# An antibody Fv against a Pleomorphomonas spore coat protein U domain

The target is the spore coat protein U domain-containing protein from Pleomorphomonas: MRSLIAAAVLLQVITSAYAENLTYDLKSGQTVSELMYIRLENCVAYGQYRTKVLKQPAHGKLVIRSETFVNMVPPCDGRKFVGTRLSYTAAKGFRGTDRLSVSLGYPIDSSGMQYSYTTYDVTLNVH

The starting Fv, numbered sequentially along each chain: VH: EVQLQQSGAELVRPGASVKLSCTTSGFDIEGLEVHWVKQRPEQGLEWIGRLRVYNRNKKYDPKFQGKATITVDTSSNTAYLHLSSLTSEDTAVYYCDGIDTLYGPEYWGPGTSVTVSS VL: DIVMTQSPSSLTVTTGEKVTMTCKSSQSRNDIIGGGPQLTWYQQKPGQSPKLLIYWVSYRDSGVPDRFTGSGSGTDFTLSISGVQAEDLAVYYCQNKTFTTVTFGAGTKLELK

A model of the two together, with the target as the first chain:
Amino acid sequence: MRSLIAAAVLLQVITSAYAENLTYDLKSGQTVSELMYIRLENCVAYGQYRTKVLKQPAHGKLVIRSETFVNMVPPCDGRKFVGTRLSYTAAKGFRGTDRLSVSLGYPIDSSGMQYSYTTYDVTLNVH
Amino acid sequence: EVQLQQSGAELVRPGASVKLSCTTSGFDIEGLEVHWVKQRPEQGLEWIGRLRVYNRNKKYDPKFQGKATITVDTSSNTAYLHLSSLTSEDTAVYYCDGIDTLYGPEYWGPGTSVTVSS
Amino acid sequence: DIVMTQSPSSLTVTTGEKVTMTCKSSQSRNDIIGGGPQLTWYQQKPGQSPKLLIYWVSYRDSGVPDRFTGSGSGTDFTLSISGVQAEDLAVYYCQNKTFTTVTFGAGTKLELK
């Protein structure tokens, strides 16, 4: 048991990586977006999100920006949070499939040194 | 305020397809994630997938890839679940569940019974 | 994928008893992005749609009686009902809701002696 606890602490320094697939349907020239954020139970977010574009889209433009929003759901209602907005705009006249990949890391504790990462493999079906 | 209405019961033959509907009343469907949930007789809840109407993002449980397709018509405030190549395993009640991801209200539809029989 | 394991599968109780049921996830919820970990409990009475009971582990939905208490952290979560009433007879489902996916537990059936 003590060895497993020590190993668990060491494994938390080595962050886990996950992969998820997302699919969006949009019209030529349209923008779609997602606001990515973490709401912790104590209404605190530690550190900044880490974003890396692993694959740029071929037929559109990806923009990544910080965005503040107000939480409306208890227990954190009325609190301002910061998220990462990912926006894709399909090139005018393009119809078909575009693809992009981003890695999003978020802090999982107050040290700011422990991160969890997810790779989002995104398919955009442009009509 | 937000109310979800679902289409009526379906009795269909194996191999057929059905299209189930979920319509909002008193709220613009554009603001929702629409989830679909399957429940076989005397069984638990199975998540089929969801559509974020505001950005058309879709995700399906792997069990339902190729079986289920979720679509939306925002002009009629209606989301749809398309089920293809029906078998007896598809006999179930299908619920839509609307979630406002910013404000937190969650609304379940009353369910649509689908019976697949020869 | 995350697996949600509920136990027990059923409970038979007398009104007024305290009951406890558990839900265990195969992965820590801290690994989930986009709206944070959303461990949710649903109540489903016979012939009815599921009803939201508890969200974010421990927060009761509007109108849910105080006798329902959610708790837990990491991978281990608990729903307790203090002083079970006849209207509490239902199947209780835990659910893990992430940015991308949703997974239900198999449910715990609460029955009256």
């Amino acid at each position: 048991m003590r060895s497993l606890i020590a190993a668990a602490v060491l494994l938390q320094v080595i962050t886990s990586a996950y992969a998820e697939n997302l699919t969006y349907d949009l019209k030529s020239g349209q923008t779609v977006s997602e606001l990515m954020y973490i709401r912790l139970e104590n209404c605190v977010a530690y550190g900044q999100y880490r974003t890396k574009v692993l694959k740029q889209p071929a037929h559109g433009k990806l923009v990544i920006r910080s965005e503040t929003f107000v939480n409306m759901v208890p227990p954190c209602d009325g609190r301002k949070f910061v998220g990462t907005r990912l926006s894709y705009t399909a090139a005018k006249g393009f119809r078909g499939t575009d693809r992009l990949s981003v890695s999003l890391g978020y802090p999982i504790d107050s040290s700011g040194m422990q991160y969890s990462y997810t790779t989002y493999d995104v398919t955009l079906n442009v009509h | 305020e937000v109310q979800l209405q679902q289409s009526g019961a379906e009795l269909v033959r194996p191999g057929a397809s059905v299209k189930l509907s979920c319509t909002t009343s008193g709220f613009d469907i554009e603001g929702l994630e629409v989830h679909w949930v399957k429940q076989r007789p005397e069984q638990g809840l199975e998540w089929i997938g969801r559509l974020r109407v505001y950005n058309r993002n879709k995700k399906y449980d792997p069990k339902f890839q190729g079986k289920a397709t979720i679509t939306v018509d925002t002009s009629s405030n209606t989301a749809y679940l398309h089920l293809s190549s029906l078998t007896s395993e598809d006999t179930a009640v299908y619920y839509c569940d609307g979630i406002d991801t910013l404000y937190g209200p969650e609304y379940w539809g009353p369910g649509t019974s689908v019976t697949v029989s020869s | 994928d995350i697996v949600m394991t509920q136990s027990p599968s059923s409970l038979t109780v007398t009104t007024g008893e305290k009951v406890t049921m558990t839900c265990k996830s195969s992965q820590s919820r801290n690994d989930i992005i986009g709206g944070g970990p959303q461990l949710t409990w649903y109540q489903q009475k016979p012939g009815q749609s599921p009803k939201l009971l508890i969200y974010w582990v421990s927060y009761r939905d509007s109108g849910v009686p105080d006798r329902f208490t959610g708790s837990g952290s990491g991978t281990d979560f608990t729903l307790s009902i203090s002083g079970v009433q006849a209207e509490d007879l239902a199947v209780y489902y835990c659910q893990n809701k992430t940015f991308t996916t949703v997974t239900f537990g198999a449910g715990t059936k609460l029955e009256l002696k």

All structures and binding outcomes here are computed predictions, not measurements.

## The light-chain loops

Trial 1. Can you estimate whether light-chain I33Q improves, impairs or maintains the starting design's binding?

Result: It likely improves binding. In CDR-L1, Ile33 rests against target Met36, whereas Gln33 hydrogen-bonds to the backbone of target Leu35. The amide offers a polar anchor that isoleucine cannot, which may explain the gain. Nearby, light-chain Asp31 gains contacts with target Tyr106 and Thr118. This design becomes the reference, the best so far, on which further changes are made.

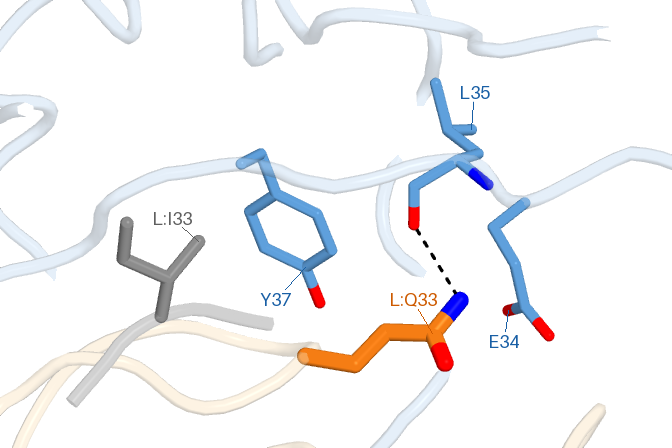
Light-chain I33Q near target Glu34, Leu35 and Tyr37, with the old binder laid onto the new pose, the old side chain gray, the new one orange and target residues blue. In every panel, a dashed line is a polar contact in that particular model; only those that persist from model to model count as bonds in the text.

Trial 2. Would light-chain I32F, G35S, Y55F and F99Y leave the Fv binding any differently from the reference?

Result: Yes, far more weakly in the prediction, so the reference stays. Beforehand, CDR-L3 Phe99 sits among target Leu22, Glu34, Met36 and Tyr120, framework Tyr55 meets target Pro74, and CDR-L1 positions 32 and 35 only graze the surface. A hydroxyl might suit the largely nonpolar site of Phe99 poorly, but the variant has no reliable pose and no single change can be blamed.

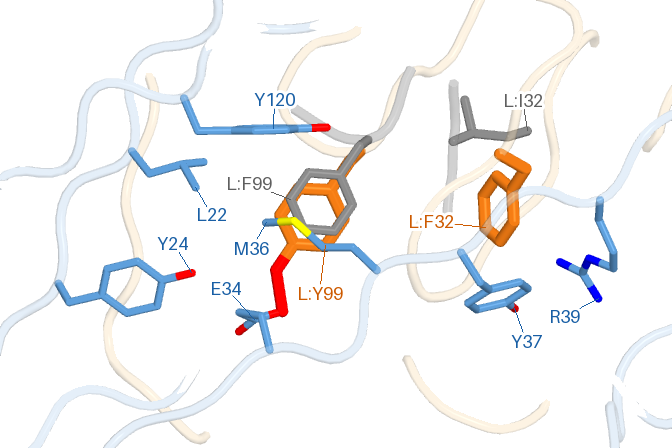
Light-chain F99Y and I32F, with target residues including Leu22, Met36, Tyr37 and Tyr120.

Trial 3. Do light-chain R29G and I32L weaken the interaction with the target?

Result: Yes, the predicted interaction weakens, and neither is kept. Leu32 gains packing against target Met36, Tyr49 and Tyr120. Gly29, however, gives up arginine's salt bridge to target Glu20 and its contact with Tyr18, while neighbouring CDR-L1 residues lose packing on target Tyr18 and Tyr106. These losses may outweigh the gain.

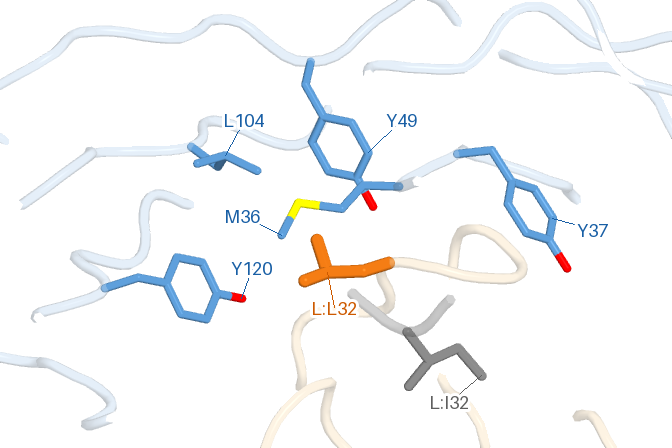
Light-chain I32L, with target residues including Met36, Tyr49 and Tyr120.

## CDR-H2 and the surrounding contacts

Trial 4. Do you expect heavy-chain Y54D and K58M, with light-chain R29Y and N30L, to improve, impair or maintain binding?

Result: They likely improve it, and all four enter the reference. Heavy-chain Met58 keeps the backbone hydrogen bond to target Thr23 and trades a salt bridge with Asp25 for packing. Light-chain Leu30 still lies against target Tyr106. Heavy-chain Asp54 and light-chain Tyr29 make no lasting contact, surrendering bonds to target Glu34 and Glu20, though heavy-chain Lys59 now pairs with Glu20. The contacts do not clearly explain the improvement.

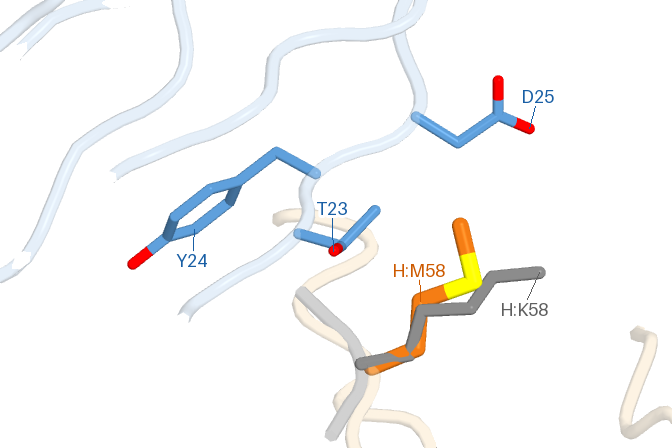
Heavy-chain K58M beside target Thr23, Tyr24 and Asp25.

Trial 5. Would heavy-chain Y103F and light-chain Y55F make binding differ from the reference?

Result: Yes, it is predicted to be weaker, so both tyrosines stay. Each change removes only a hydroxyl. In CDR-H3, Phe103 still meets target Met72, while light-chain Phe55 keeps target Pro74 but loses Pro75. Reduced contact with this target loop may matter, although the two changes are not separated.

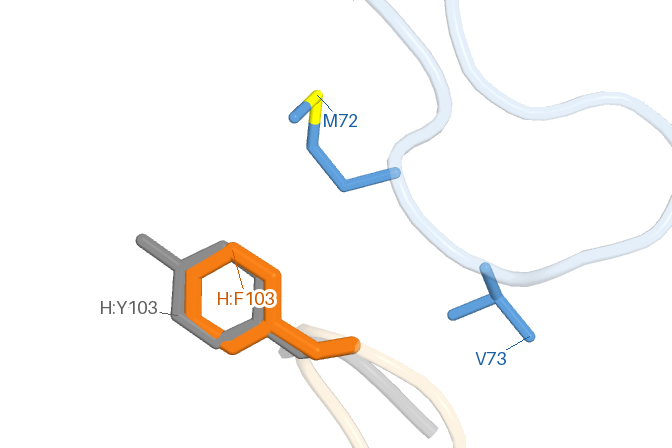
Heavy-chain Y103F beside target Met72 and Val73.

Trial 6. Do heavy-chain N55I and G104A weaken the interaction?

Result: Yes, the modelled interaction weakens greatly, and both are dropped. In the reference, CDR-H2 Asn55 hydrogen-bonds to target Glu34 and the Ser33 backbone while touching Tyr24 and Val32. An isoleucine side chain cannot make those bonds. Alanine also adds bulk in CDR-H3 near target Val73 and Pro74. The variant cannot be placed with confidence, and either change could be responsible.

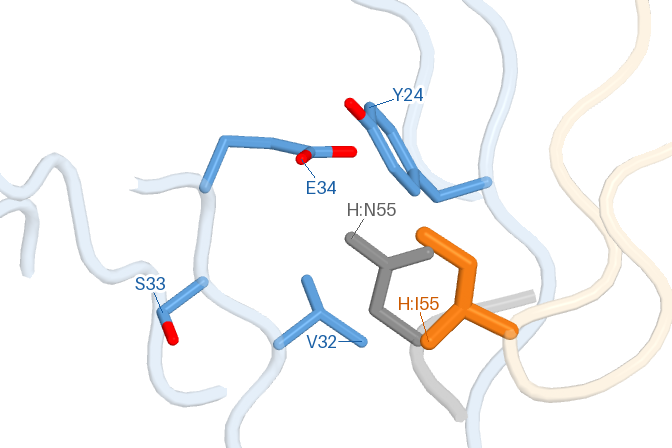
Heavy-chain N55I, with target Tyr24, Val32, Ser33 and Glu34.

Trial 7. Are heavy-chain R56G and L102Q likely to improve, impair or maintain binding?

Result: They likely improve it, and both are carried forward. Arg56 merely leans on target Asp25, whereas Gly56 forms a backbone-to-backbone hydrogen bond with it. Heavy-chain Asn57 also regains a bond to the backbone of target Thr23. Glycine's flexibility plausibly lets CDR-H2 align with this strand. Position 102 only brushes target Met72 and Val73 either way, though its contribution cannot be excluded.

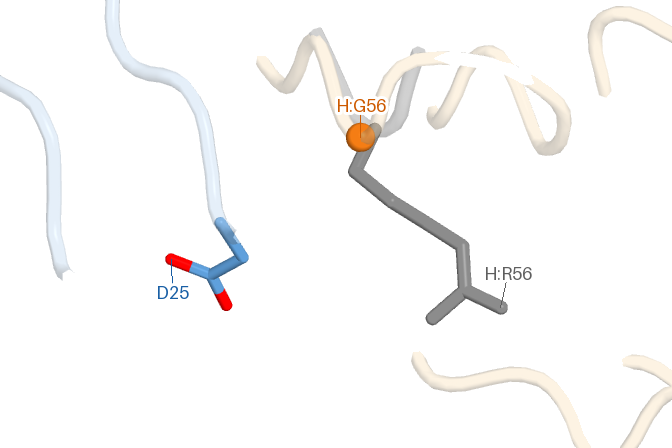
Heavy-chain R56G beside target Asp25.

Trial 8. Would heavy-chain N57V alter how the Fv binds relative to the reference?

Result: Yes, predicted binding is far weaker, and the change is discarded. Asn57 bonds to the backbone of target Thr23 and lies against Tyr24; with valine, no dependable pose emerges. Valine lacks the amide, and its short, beta-branched side chain may be unable to compensate through packing.

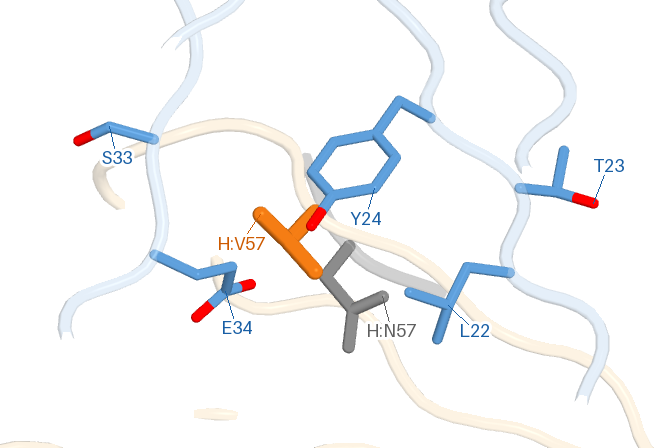
Heavy-chain N57V, with target residues including Leu22, Thr23 and Tyr24.

## Around CDR-L1 and CDR-H3

Trial 9. Does heavy-chain G104V, with light-chain I32L, G35R and G36D, weaken the interaction?

Result: Yes, the computed interaction is weaker, and the reference stands. Light-chain Arg35 and Asp36 form new salt bridges to target Glu20 and Arg39, and heavy-chain Val104 presses on target Val73. But the pose shifts: light-chain Leu32 scarcely reaches target Tyr106, and contacts with target Val32, Met72 and Pro74 are lost. The new charge pairs apparently do not repay that disruption.

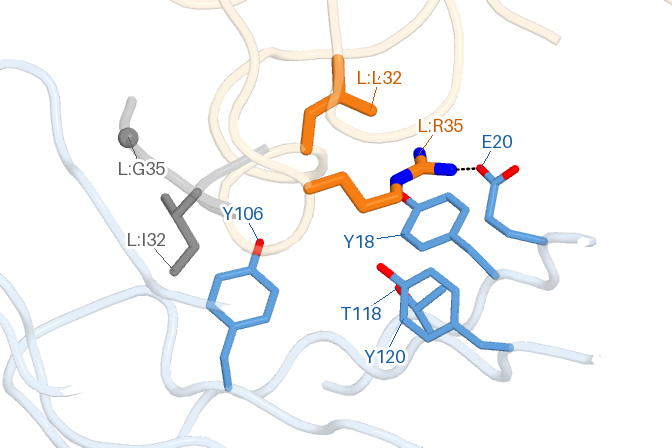
Light-chain G35R and I32L near target Tyr18, Glu20 and Tyr106, with the old binder laid onto the new pose.

Trial 10. Can you estimate whether heavy-chain M58K and light-chain Q33I improve, impair or maintain binding?

Result: They likely maintain it, and the reference is unchanged. Lys58 restores the salt bridge to target Asp25 and keeps the backbone bond to Thr23. Ile33 loses the hydrogen bond that glutamine now makes to target Tyr120, but keeps Met36 and adds packing and a backbone bond with Tyr49. The changes may each be neutral, or they may cancel.

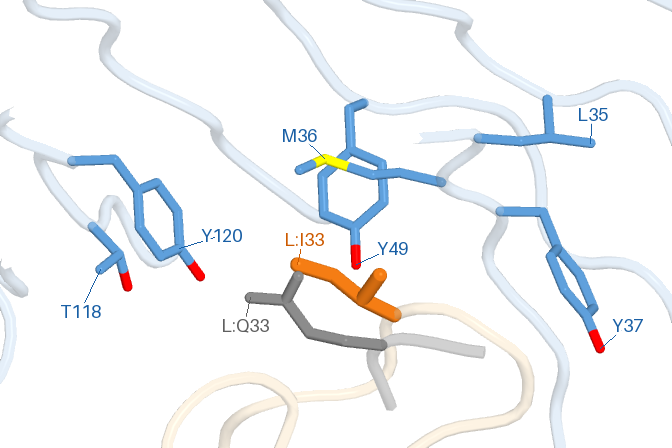
Light-chain Q33I, with target residues including Met36, Tyr49 and Tyr120.

Trial 11. Would heavy-chain G104D leave the Fv binding any differently?

Result: Yes, it is expected to bind far more weakly, so glycine stays. Gly104 hardly reaches target Val73, while aspartate sits against it. Placing a charge beside a nonpolar side chain probably costs favorable contact with water, and CDR-H3 may also need glycine's backbone freedom.

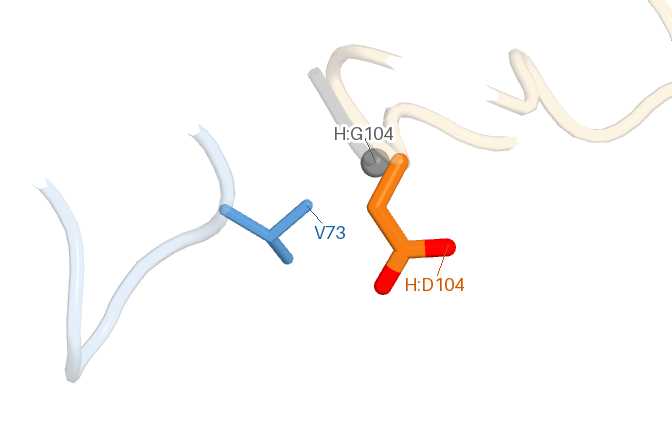
Heavy-chain G104D beside target Val73.

## The heavy-chain loops and their neighbours

Trial 12. Do heavy-chain N57Y and M58K weaken the interaction?

Result: No, the predicted interaction tightens, and both join the reference. Tyr57 gives up asparagine's bond to target Thr23 but spans Leu22 and Tyr24, and Lys58 adds the salt bridge to target Asp25. The ring may provide packing that valine could not. M58K brings no net gain in trial 10, which hints at a larger role for tyrosine, but neither change is tested alone.

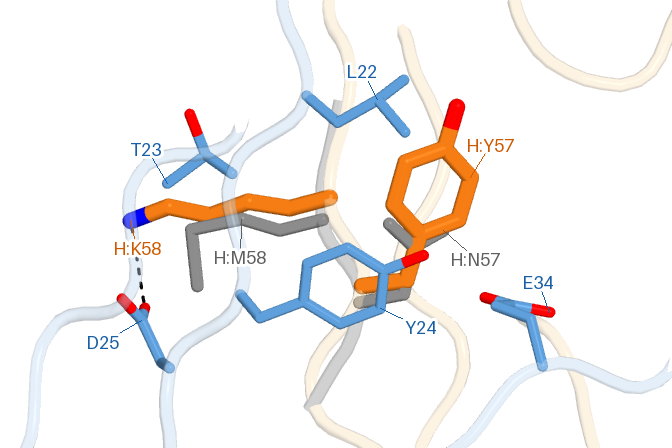
Heavy-chain N57Y and M58K, with target Leu22, Thr23, Tyr24, Asp25 and Glu34.

Trial 13. Should heavy-chain Q102R and light-chain I32K improve, impair or maintain binding?

Result: They likely maintain it, and neither is adopted. Heavy-chain position 102 remains at the fringe of target Met72 and Val73. Light-chain Lys32 loses isoleucine's packing against target Met36, Tyr49 and Tyr120, but its backbone still bonds to Tyr49. A new hydrogen bond from light-chain Tyr59 to the backbone of target Glu41 may offset the loss.

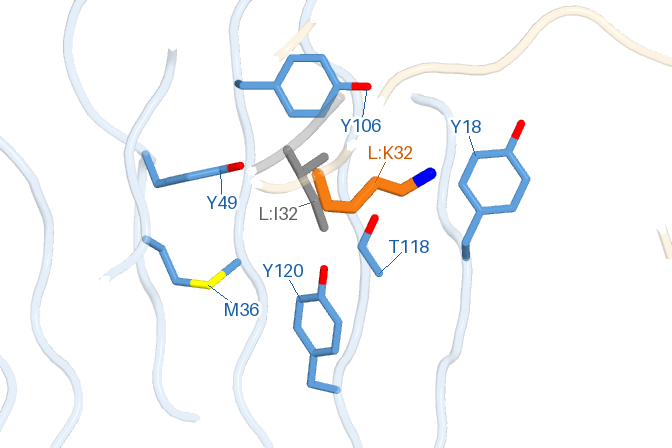
Light-chain I32K, with target residues including Met36, Tyr49 and Tyr120.

Trial 14. Would heavy-chain G56R and Q102L change binding relative to the reference?

Result: Yes, modelled binding is far weaker, and both are rejected. This reverses trial 7. Arg56 touches target Asp25 but loses the backbone bond to it. Heavy-chain Lys58 and Tyr103 also lose their packing on target Asp25 and Met72, respectively. Position 102 stays peripheral, so the contacts again point to Gly56 without isolating it.

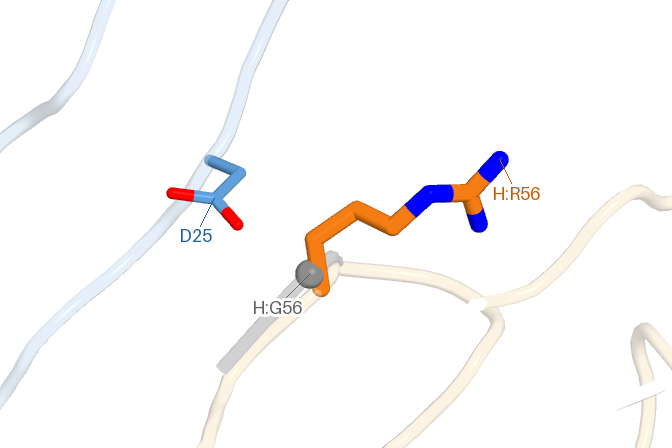
Heavy-chain G56R beside target Asp25.

Trial 15. Do heavy-chain Y57W and G104V weaken the interaction?

Result: Yes, the predicted interaction weakens greatly, and the reference holds. Trp57 covers target Leu22 and Tyr24 as tyrosine does, and Val104 only skims target Pro74. Elsewhere, heavy-chain Tyr103 leaves target Met72, light-chain Phe99 leaves target Leu22, and the backbone bond of light-chain Ile32 moves from target Tyr49 to Tyr106. Every variant replacing Gly104 fares worse, making valine a suspect, though the larger ring may contribute.

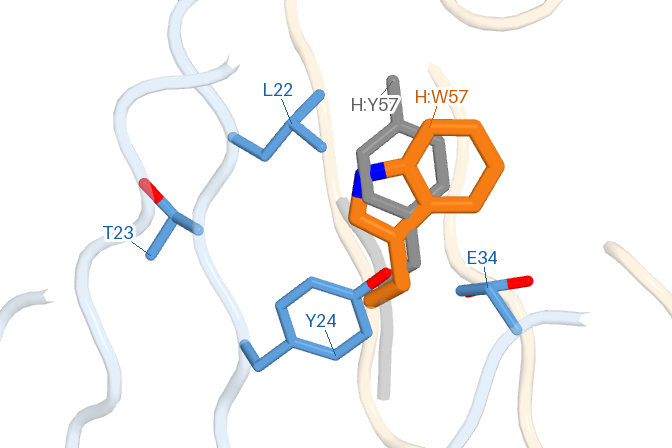
Heavy-chain Y57W, with target Leu22, Thr23, Tyr24 and Glu34.

## The whole interface

The best design comes from trial 12: VH: EVQLQQSGAELVRPGASVKLSCTTSGFDIEGLEVHWVKQRPEQGLEWIGRLRVDNGYKKYDPKFQGKATITVDTSSNTAYLHLSSLTSEDTAVYYCDGIDTQYGPEYWGPGTSVTVSS VL: DIVMTQSPSSLTVTTGEKVTMTCKSSQSYLDIQGGGPQLTWYQQKPGQSPKLLIYWVSYRDSGVPDRFTGSGSGTDFTLSISGVQAEDLAVYYCQNKTFTTVTFGAGTKLELK

It carries heavy-chain Y54D, R56G, N57Y and L102Q, and light-chain R29Y, N30L and I33Q. Its interface is confidently modelled, and it is predicted to bind far better than the starting design.

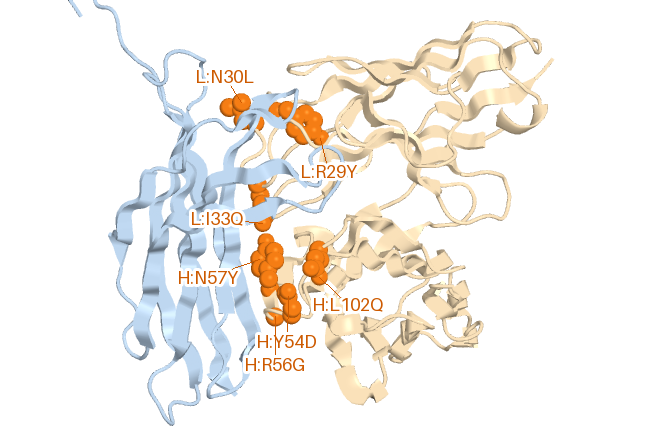
The final complex, with the target pale blue, the binder pale orange and side chains that differ from the start as orange spheres.

The predictions favor a CDR-H2 that follows the target strand from Asn21 to Asp25. On the heavy chain, that means flexible Gly56 for backbone pairing, aromatic Tyr57 over target Leu22 and Tyr24, and a backbone bond from position 58, where lysine or methionine serves. Heavy-chain Arg52 and Asn55 supply charged and polar partners for target Glu34, while heavy-chain Lys59 bonds to the backbone of target Asn21.

Elsewhere, the favored design relies on aromatic packing: light-chain Phe99 against target Leu22 and Tyr120, light-chain Tyr55, Trp56 and Tyr59 around target Pro75, and heavy-chain Tyr103 on target Met72. CDR-L1 anchors near target Leu35, Met36 and Tyr49, where light-chain Gln33 helps initially but appears replaceable later.

The predictions most clearly disfavor valine at heavy-chain 57 and aspartate at heavy-chain 104, a position best left as glycine. Combined changes also caution against replacing heavy-chain Asn55 or Gly56, removing the hydroxyls of heavy-chain Tyr103 and light-chain Tyr55 together, or adding salt bridges at the expense of existing packing.